Interviewer: The target is a cupin type-2 domain-containing protein from an Acidobacteriota bacterium: MHPDAIPMVHMPGTPECFVMAAQQGDPGKEASILKMKGGAGCSVPWHWHPSTENIMMVSGTAHTAIKNEKPVQLSAGSFLSVPPQHVMNFVCVRECTLFVYTDGPFAIHYVDDAGKEITSDEALKKK

The starting binder is a nanobody, numbered sequentially along its chain rather than by an antibody scheme: EVQLVESGGGLVQAGGFLRLSCELRGSTFNLNAWAWFRQAPGKEREFVAGMSSSPTYAEFVKGRFTISRDNAKSTVYLQMSSLKPEDTAIYFCARGLYYSDVRDEDYMVYWGRGTQVTVSS

Where do they meet?

Designer: The binder's CDR1 loop lies along the target strand from Gly41 to Ser43. CDR3 reaches across target His63, Asn89, Val91 and Val93 to the loops carrying Trp46 and Pro71, and both CDRs touch the lysines that end the target chain. All the structures and binding changes here are computed predictions, not laboratory measurements.

Interviewer: What does Phe29→Ser do in the binder's CDR1?

Designer: It is predicted to be beneficial. Phenylalanine rests against target Cys17 and Lys126 while its backbone hydrogen-bonds to Gly41 and Ser43. Serine gives up that packing and the backbone-to-backbone bond with Ser43, but its hydroxyl bonds to the Ser43 backbone instead. Binder Ser100 also gains a hydrogen bond to target Trp46. A small polar side chain seems to suit this strand, and the variant becomes the incumbent, the design that further substitutions build on.

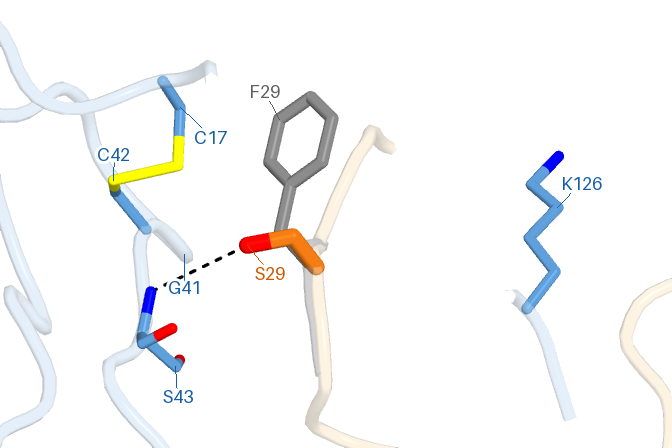
Phe29→Ser, with the old side chain in gray, the new one in orange and target residues, including Cys17, Gly41, Ser43 and Lys126, in blue. The close-ups each come from a single predicted structure, whose polar contacts are dashed; the description keeps to bonds found in a majority of the models.

Interviewer: And Asp106→Trp, in CDR3?

Designer: That variant is a far poorer predicted binder. Aspartate lies against target Pro71, with its backbone bonded to His63. Tryptophan leaves the binder without a reliable placement, so I can only infer that the ring is too bulky here.

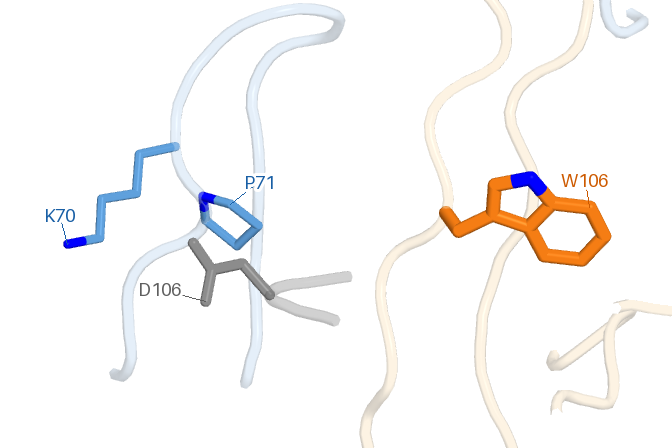
Asp106→Trp, laid onto the incumbent's pose, beside target Lys70 and Pro71.

Interviewer: What about its neighbor, with Tyr107→Asn?

Designer: It is predicted to be strongly deleterious. The tyrosine ring contacts target Trp46 and Pro71, and its hydroxyl bonds to the backbone of Asn68 and Glu69. The variant's pose is uncertain, but asparagine probably lacks the surface and reach to do both jobs.

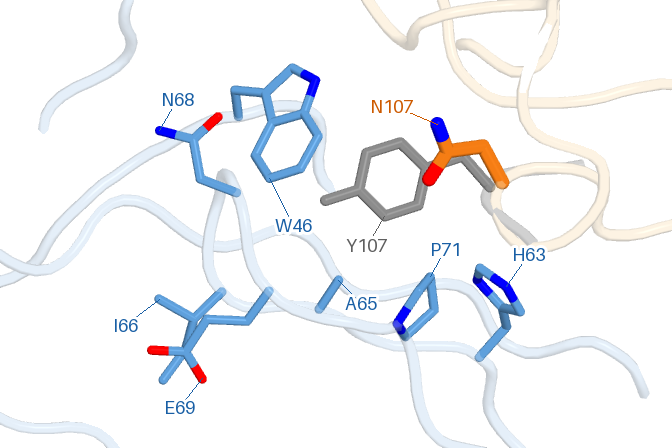
Tyr107→Asn among target Trp46, Asn68, Glu69 and Pro71.

Interviewer: How does Asn30→Asp fare in CDR1?

Designer: The variant is predicted to bind more weakly. Asparagine bonds to the backbone of target Ser43 and leans on Pro45. Aspartate only grazes Pro15, Gly41, Ser43 and Leu124, and binder Ser29 loses its backbone bond to target Ser43. The likely cause is that aspartate, though similar in shape, cannot donate a hydrogen bond as the amide does.

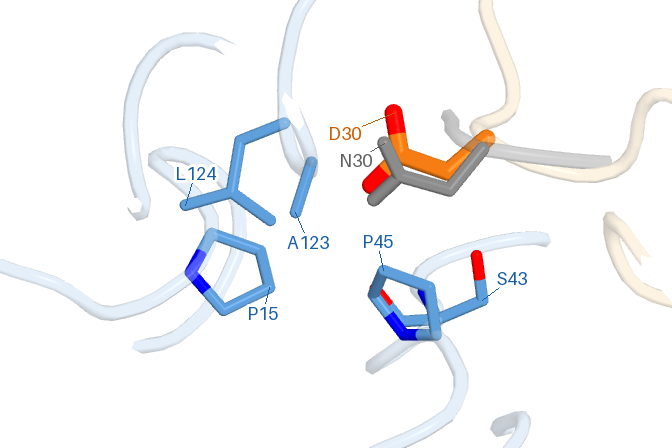
Asn30→Asp with target Pro15, Ser43, Pro45 and Leu124.

Interviewer: What happens with Leu97→Trp in CDR3?

Designer: Predicted binding is much weaker. Leucine sits against target Pro45, Asn89 and Val91. Tryptophan leaves Pro45, keeps the other two, adds Ser43, Val44 and Phe90, and bonds to His63. Further along the loop, however, binder Tyr99, Ser100 and Tyr107 lose their contacts with target Asp112, Trp46 and Asn68, respectively. The larger ring appears to make its local gains at the expense of the rest of CDR3.

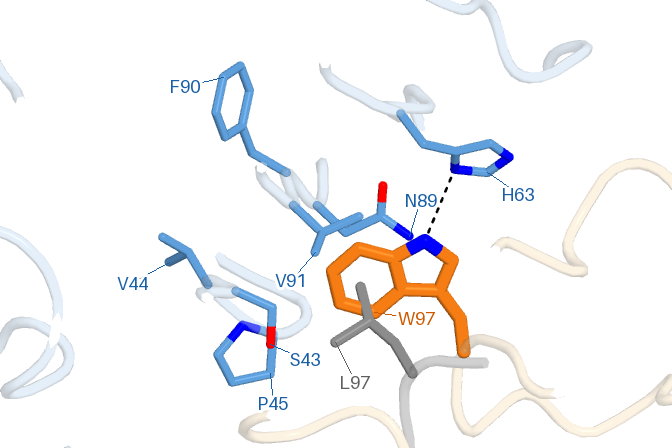
Leu97→Trp with target Ser43, Pro45, His63, Asn89 and Val91.

Interviewer: And Tyr99→Phe, in the same loop?

Designer: This one is a poorer predicted binder. Phenylalanine keeps tyrosine's contacts with target Asp112 and Asp113 and adds Trp46, but the bonds from binder Ser100 to target Trp46 and from binder Tyr107 to target Asn68 disappear. The hydroxyl has no steady bond to the target in the incumbent, so it may help indirectly, by positioning the ring beside the acidic residues.

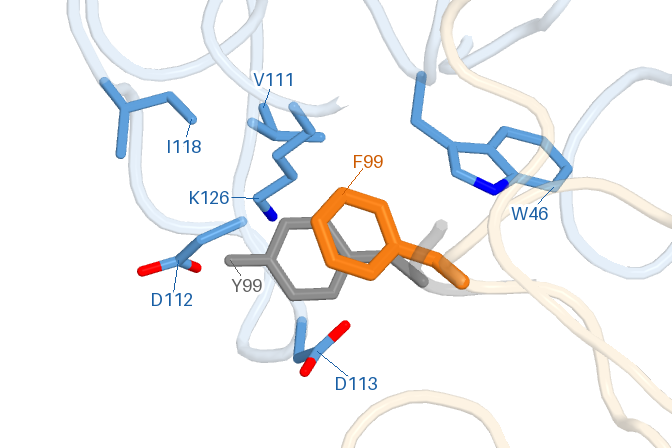
Tyr99→Phe near target Trp46, Asp112 and Asp113.

Interviewer: What does Tyr107→Thr give?

Designer: A variant predicted to bind far more weakly. No dependable pose emerges. Threonine has a hydroxyl too, but presumably holds it too close to the binder's backbone to reach target Asn68 and Glu69, and it has no ring to lay against Trp46 and Pro71.

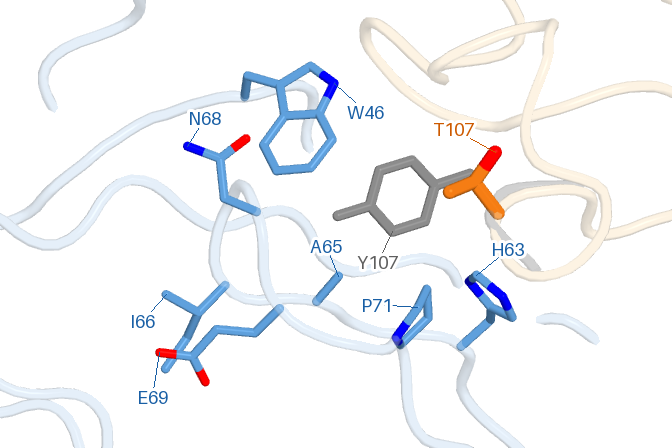
Tyr107→Thr, superimposed on the incumbent's pose, with target Trp46, Asn68, Glu69 and Pro71.

Interviewer: How about Tyr110→Arg, at the end of CDR3?

Designer: The substitution is predicted to be highly deleterious. This tyrosine lies against target Gly41 and Val93 and hydrogen-bonds to the backbone of each. The new contacts are unclear, but a flexible, charged arginine is probably a poor replacement for a rigid ring that holds a hydroxyl between two target segments.

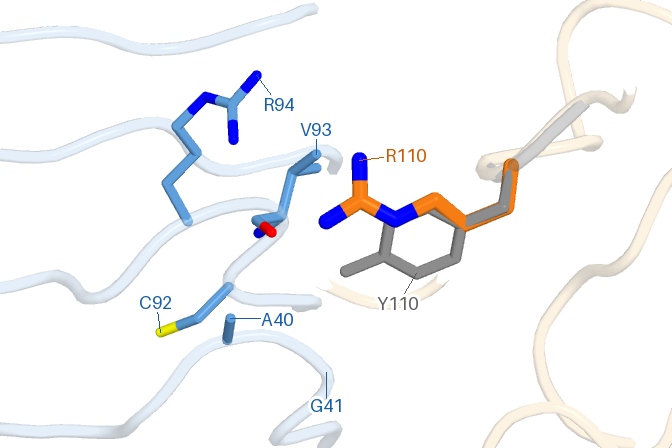
Tyr110→Arg, laid onto the incumbent's pose, near target Gly41, Val93 and Arg94.

Interviewer: And Tyr110→Leu?

Designer: It also makes a much poorer predicted binder, with no trustworthy placement. Leucine is hydrophobic, but its side chain cannot bond to target Gly41 or Val93. Together with arginine, it suggests that neither polarity nor hydrophobicity alone is enough here.

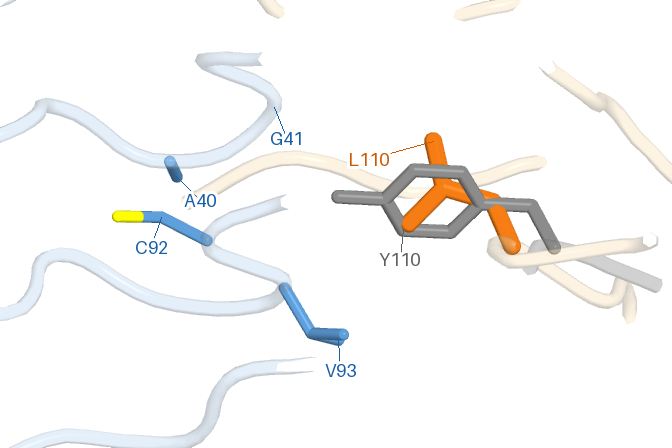
Tyr110→Leu beside target Ala40, Gly41, Cys92 and Val93.

Interviewer: What comes of Leu97→Lys?

Designer: The nanobody is predicted to bind much more weakly. Its pose is unresolved, but lysine would bring a charge to where leucine meets target Pro45, Asn89 and Val91, with no acidic partner among them. Given the tryptophan result, the position seems to prefer a medium-sized nonpolar residue.

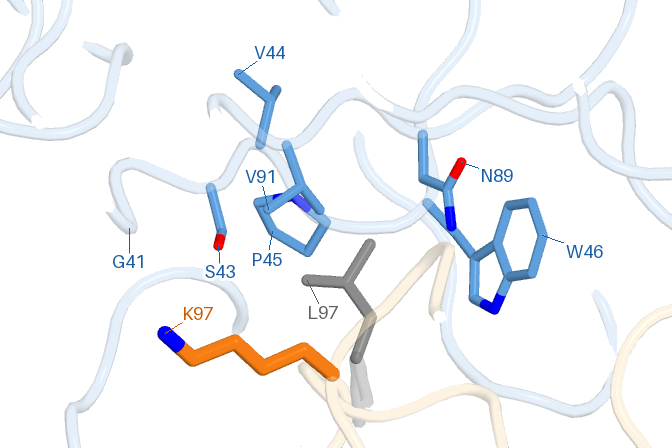
Leu97→Lys with target Pro45, Asn89 and Val91.

Interviewer: What about Asp106→Tyr?

Designer: That is predicted to be severely deleterious. The complex is too uncertain to show what becomes of the contacts with target His63 and Pro71. As with tryptophan, a large aromatic replaces a small acid, so both crowding and lost charge could contribute.

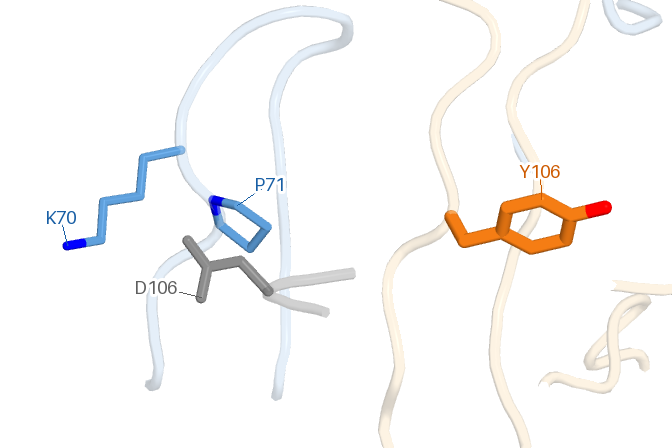
Asp106→Tyr, superimposed on the incumbent's pose, next to target Lys70 and Pro71.

Interviewer: And Tyr107→Leu?

Designer: Predicted binding falls sharply, and the binder has no convincing position. Leucine could offer some nonpolar surface to target Trp46 and Pro71, but no side-chain bond to Asn68 or Glu69. Asparagine, threonine and leucine all point to a need for tyrosine's ring and reach, though none tests the hydroxyl alone.

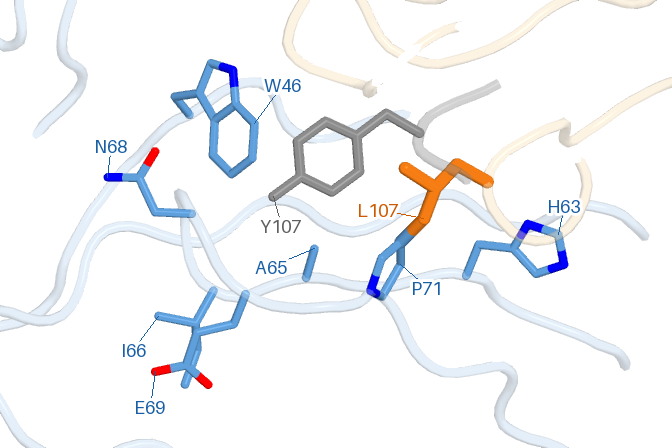
Tyr107→Leu among target Trp46, Asn68, Glu69 and Pro71.

Interviewer: Back in CDR1, what does Leu31→Val do?

Designer: It yields a far poorer predicted binder. Leucine spans target Gly41 and Val91. Valine is shorter and branches nearer the backbone, so it may not fill that space, although the variant has no reliable structure to confirm this.

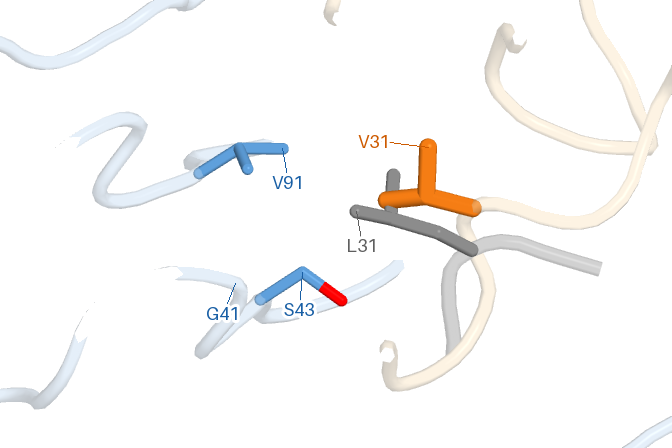
Leu31→Val with target Gly41, Ser43 and Val91.

Interviewer: How does Ser100→Ile fare in CDR3?

Designer: It is predicted to be deleterious. Serine hydrogen-bonds to target Trp46, which isoleucine merely brushes, and binder Tyr107 loses its bond to target Asn68. Binder Tyr99 gains packing and a backbone bond with target Trp46, and binder Asn30 settles against target Ser43, but these apparently do not make up for the losses.

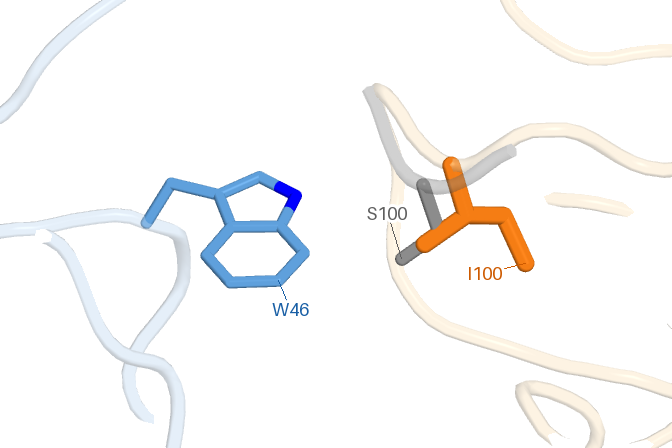
Ser100→Ile beside target Trp46.

Interviewer: And Asn32→Asp, in CDR1?

Designer: This variant is predicted to bind more tightly. Both side chains rest against target Lys127, so the contacts alone do not explain it. A negative charge plausibly complements target Lys125, Lys126 and Lys127, whereas the same substitution at binder position 30 removes a donor facing the target backbone. The incumbent now carries Ser29 and Asp32.

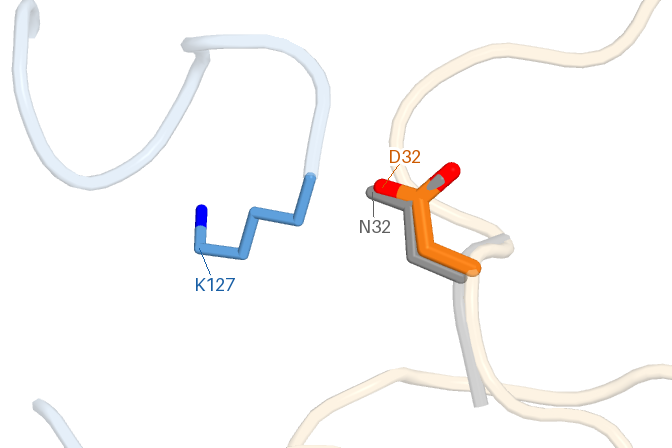
Asn32→Asp beside target Lys127.

Interviewer: What does Asp106→Ser do on that background?

Designer: It gives a poorer predicted binder. In this incumbent, aspartate forms a salt bridge with target Lys70. Serine keeps the backbone bond to His63 and the contact with Pro71 but loses the bridge. With the aromatic variants in mind, I infer that small size preserves the fit and negative charge adds to it.

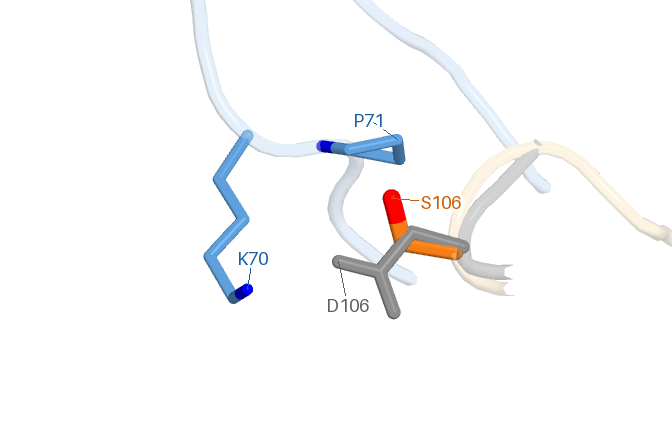
Asp106→Ser with target Lys70 and Pro71.

Interviewer: What about Leu31→Val, now with binder Asp32 present?

Designer: It is predicted to be deleterious again, though by less than against the earlier incumbent. Leucine here contacts target Gly41, Ser43 and Val91, while valine only skims them. That supports the idea that valine is too short.

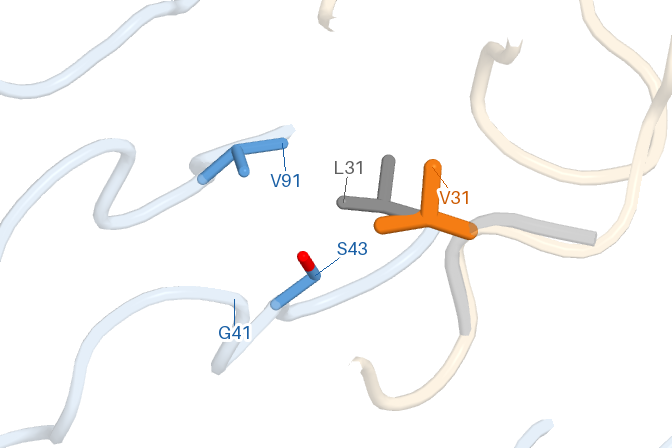
Leu31→Val near target Gly41, Ser43 and Val91.

Interviewer: And Ser54→Lys, in CDR2?

Designer: The variant is a better predicted binder and becomes the incumbent. Neither serine nor lysine makes a lasting contact with the target, so the interface offers no explanation for the gain.

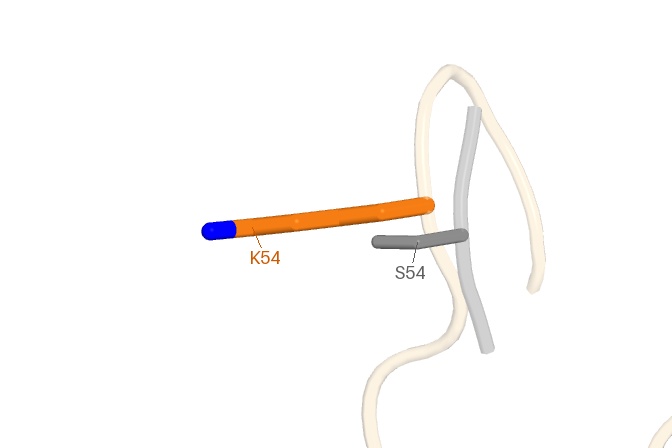
Ser54→Lys, with no target residue close enough to be drawn.

Interviewer: Which design comes out best overall?

Designer: The one combining Phe29→Ser, Asn32→Asp and Ser54→Lys. It is a far better predicted binder than the starting nanobody, with a confidently modelled interface in which binder Asp32 also bonds to the backbone of target Lys127. Its sequence is: EVQLVESGGGLVQAGGFLRLSCELRGSTSNLDAWAWFRQAPGKEREFVAGMSSKPTYAEFVKGRFTISRDNAKSTVYLQMSSLKPEDTAIYFCARGLYYSDVRDEDYMVYWGRGTQVTVSS

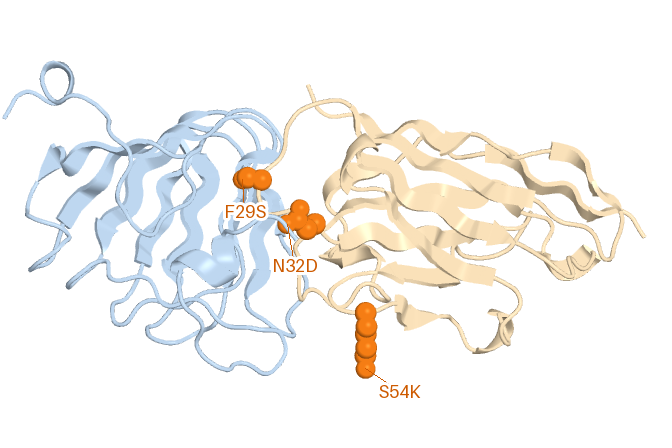
The whole final complex, with the target in pale blue, the binder in pale orange and the side chains that differ from the start as orange spheres.

Interviewer: So what does this target want from a binder?

Designer: In CDR1, the predictions favor small hydrogen-bond donors, Ser29 and Asn30, facing the backbone of target Ser43. They also favor leucine's length at binder position 31 and an acid at 32, beside the target's terminal lysines. Lysine at CDR2 position 54 is preferred for reasons that remain unclear.

In CDR3, they favor a medium-sized nonpolar residue at 97, tyrosine over phenylalanine at 99, a small hydroxyl at 100 for target Trp46, and a compact acid at 106 near target Lys70. Binder Tyr107 and Tyr110 appear to be anchors, each combining ring packing with hydrogen bonds to the target backbone.

The predictions weigh most heavily against replacing those two tyrosines, putting bulky aromatics at 97 or 106, placing lysine at 97, or shortening Leu31. They also disfavor extra local contacts that come at the cost of hydrogen bonds elsewhere in the loop.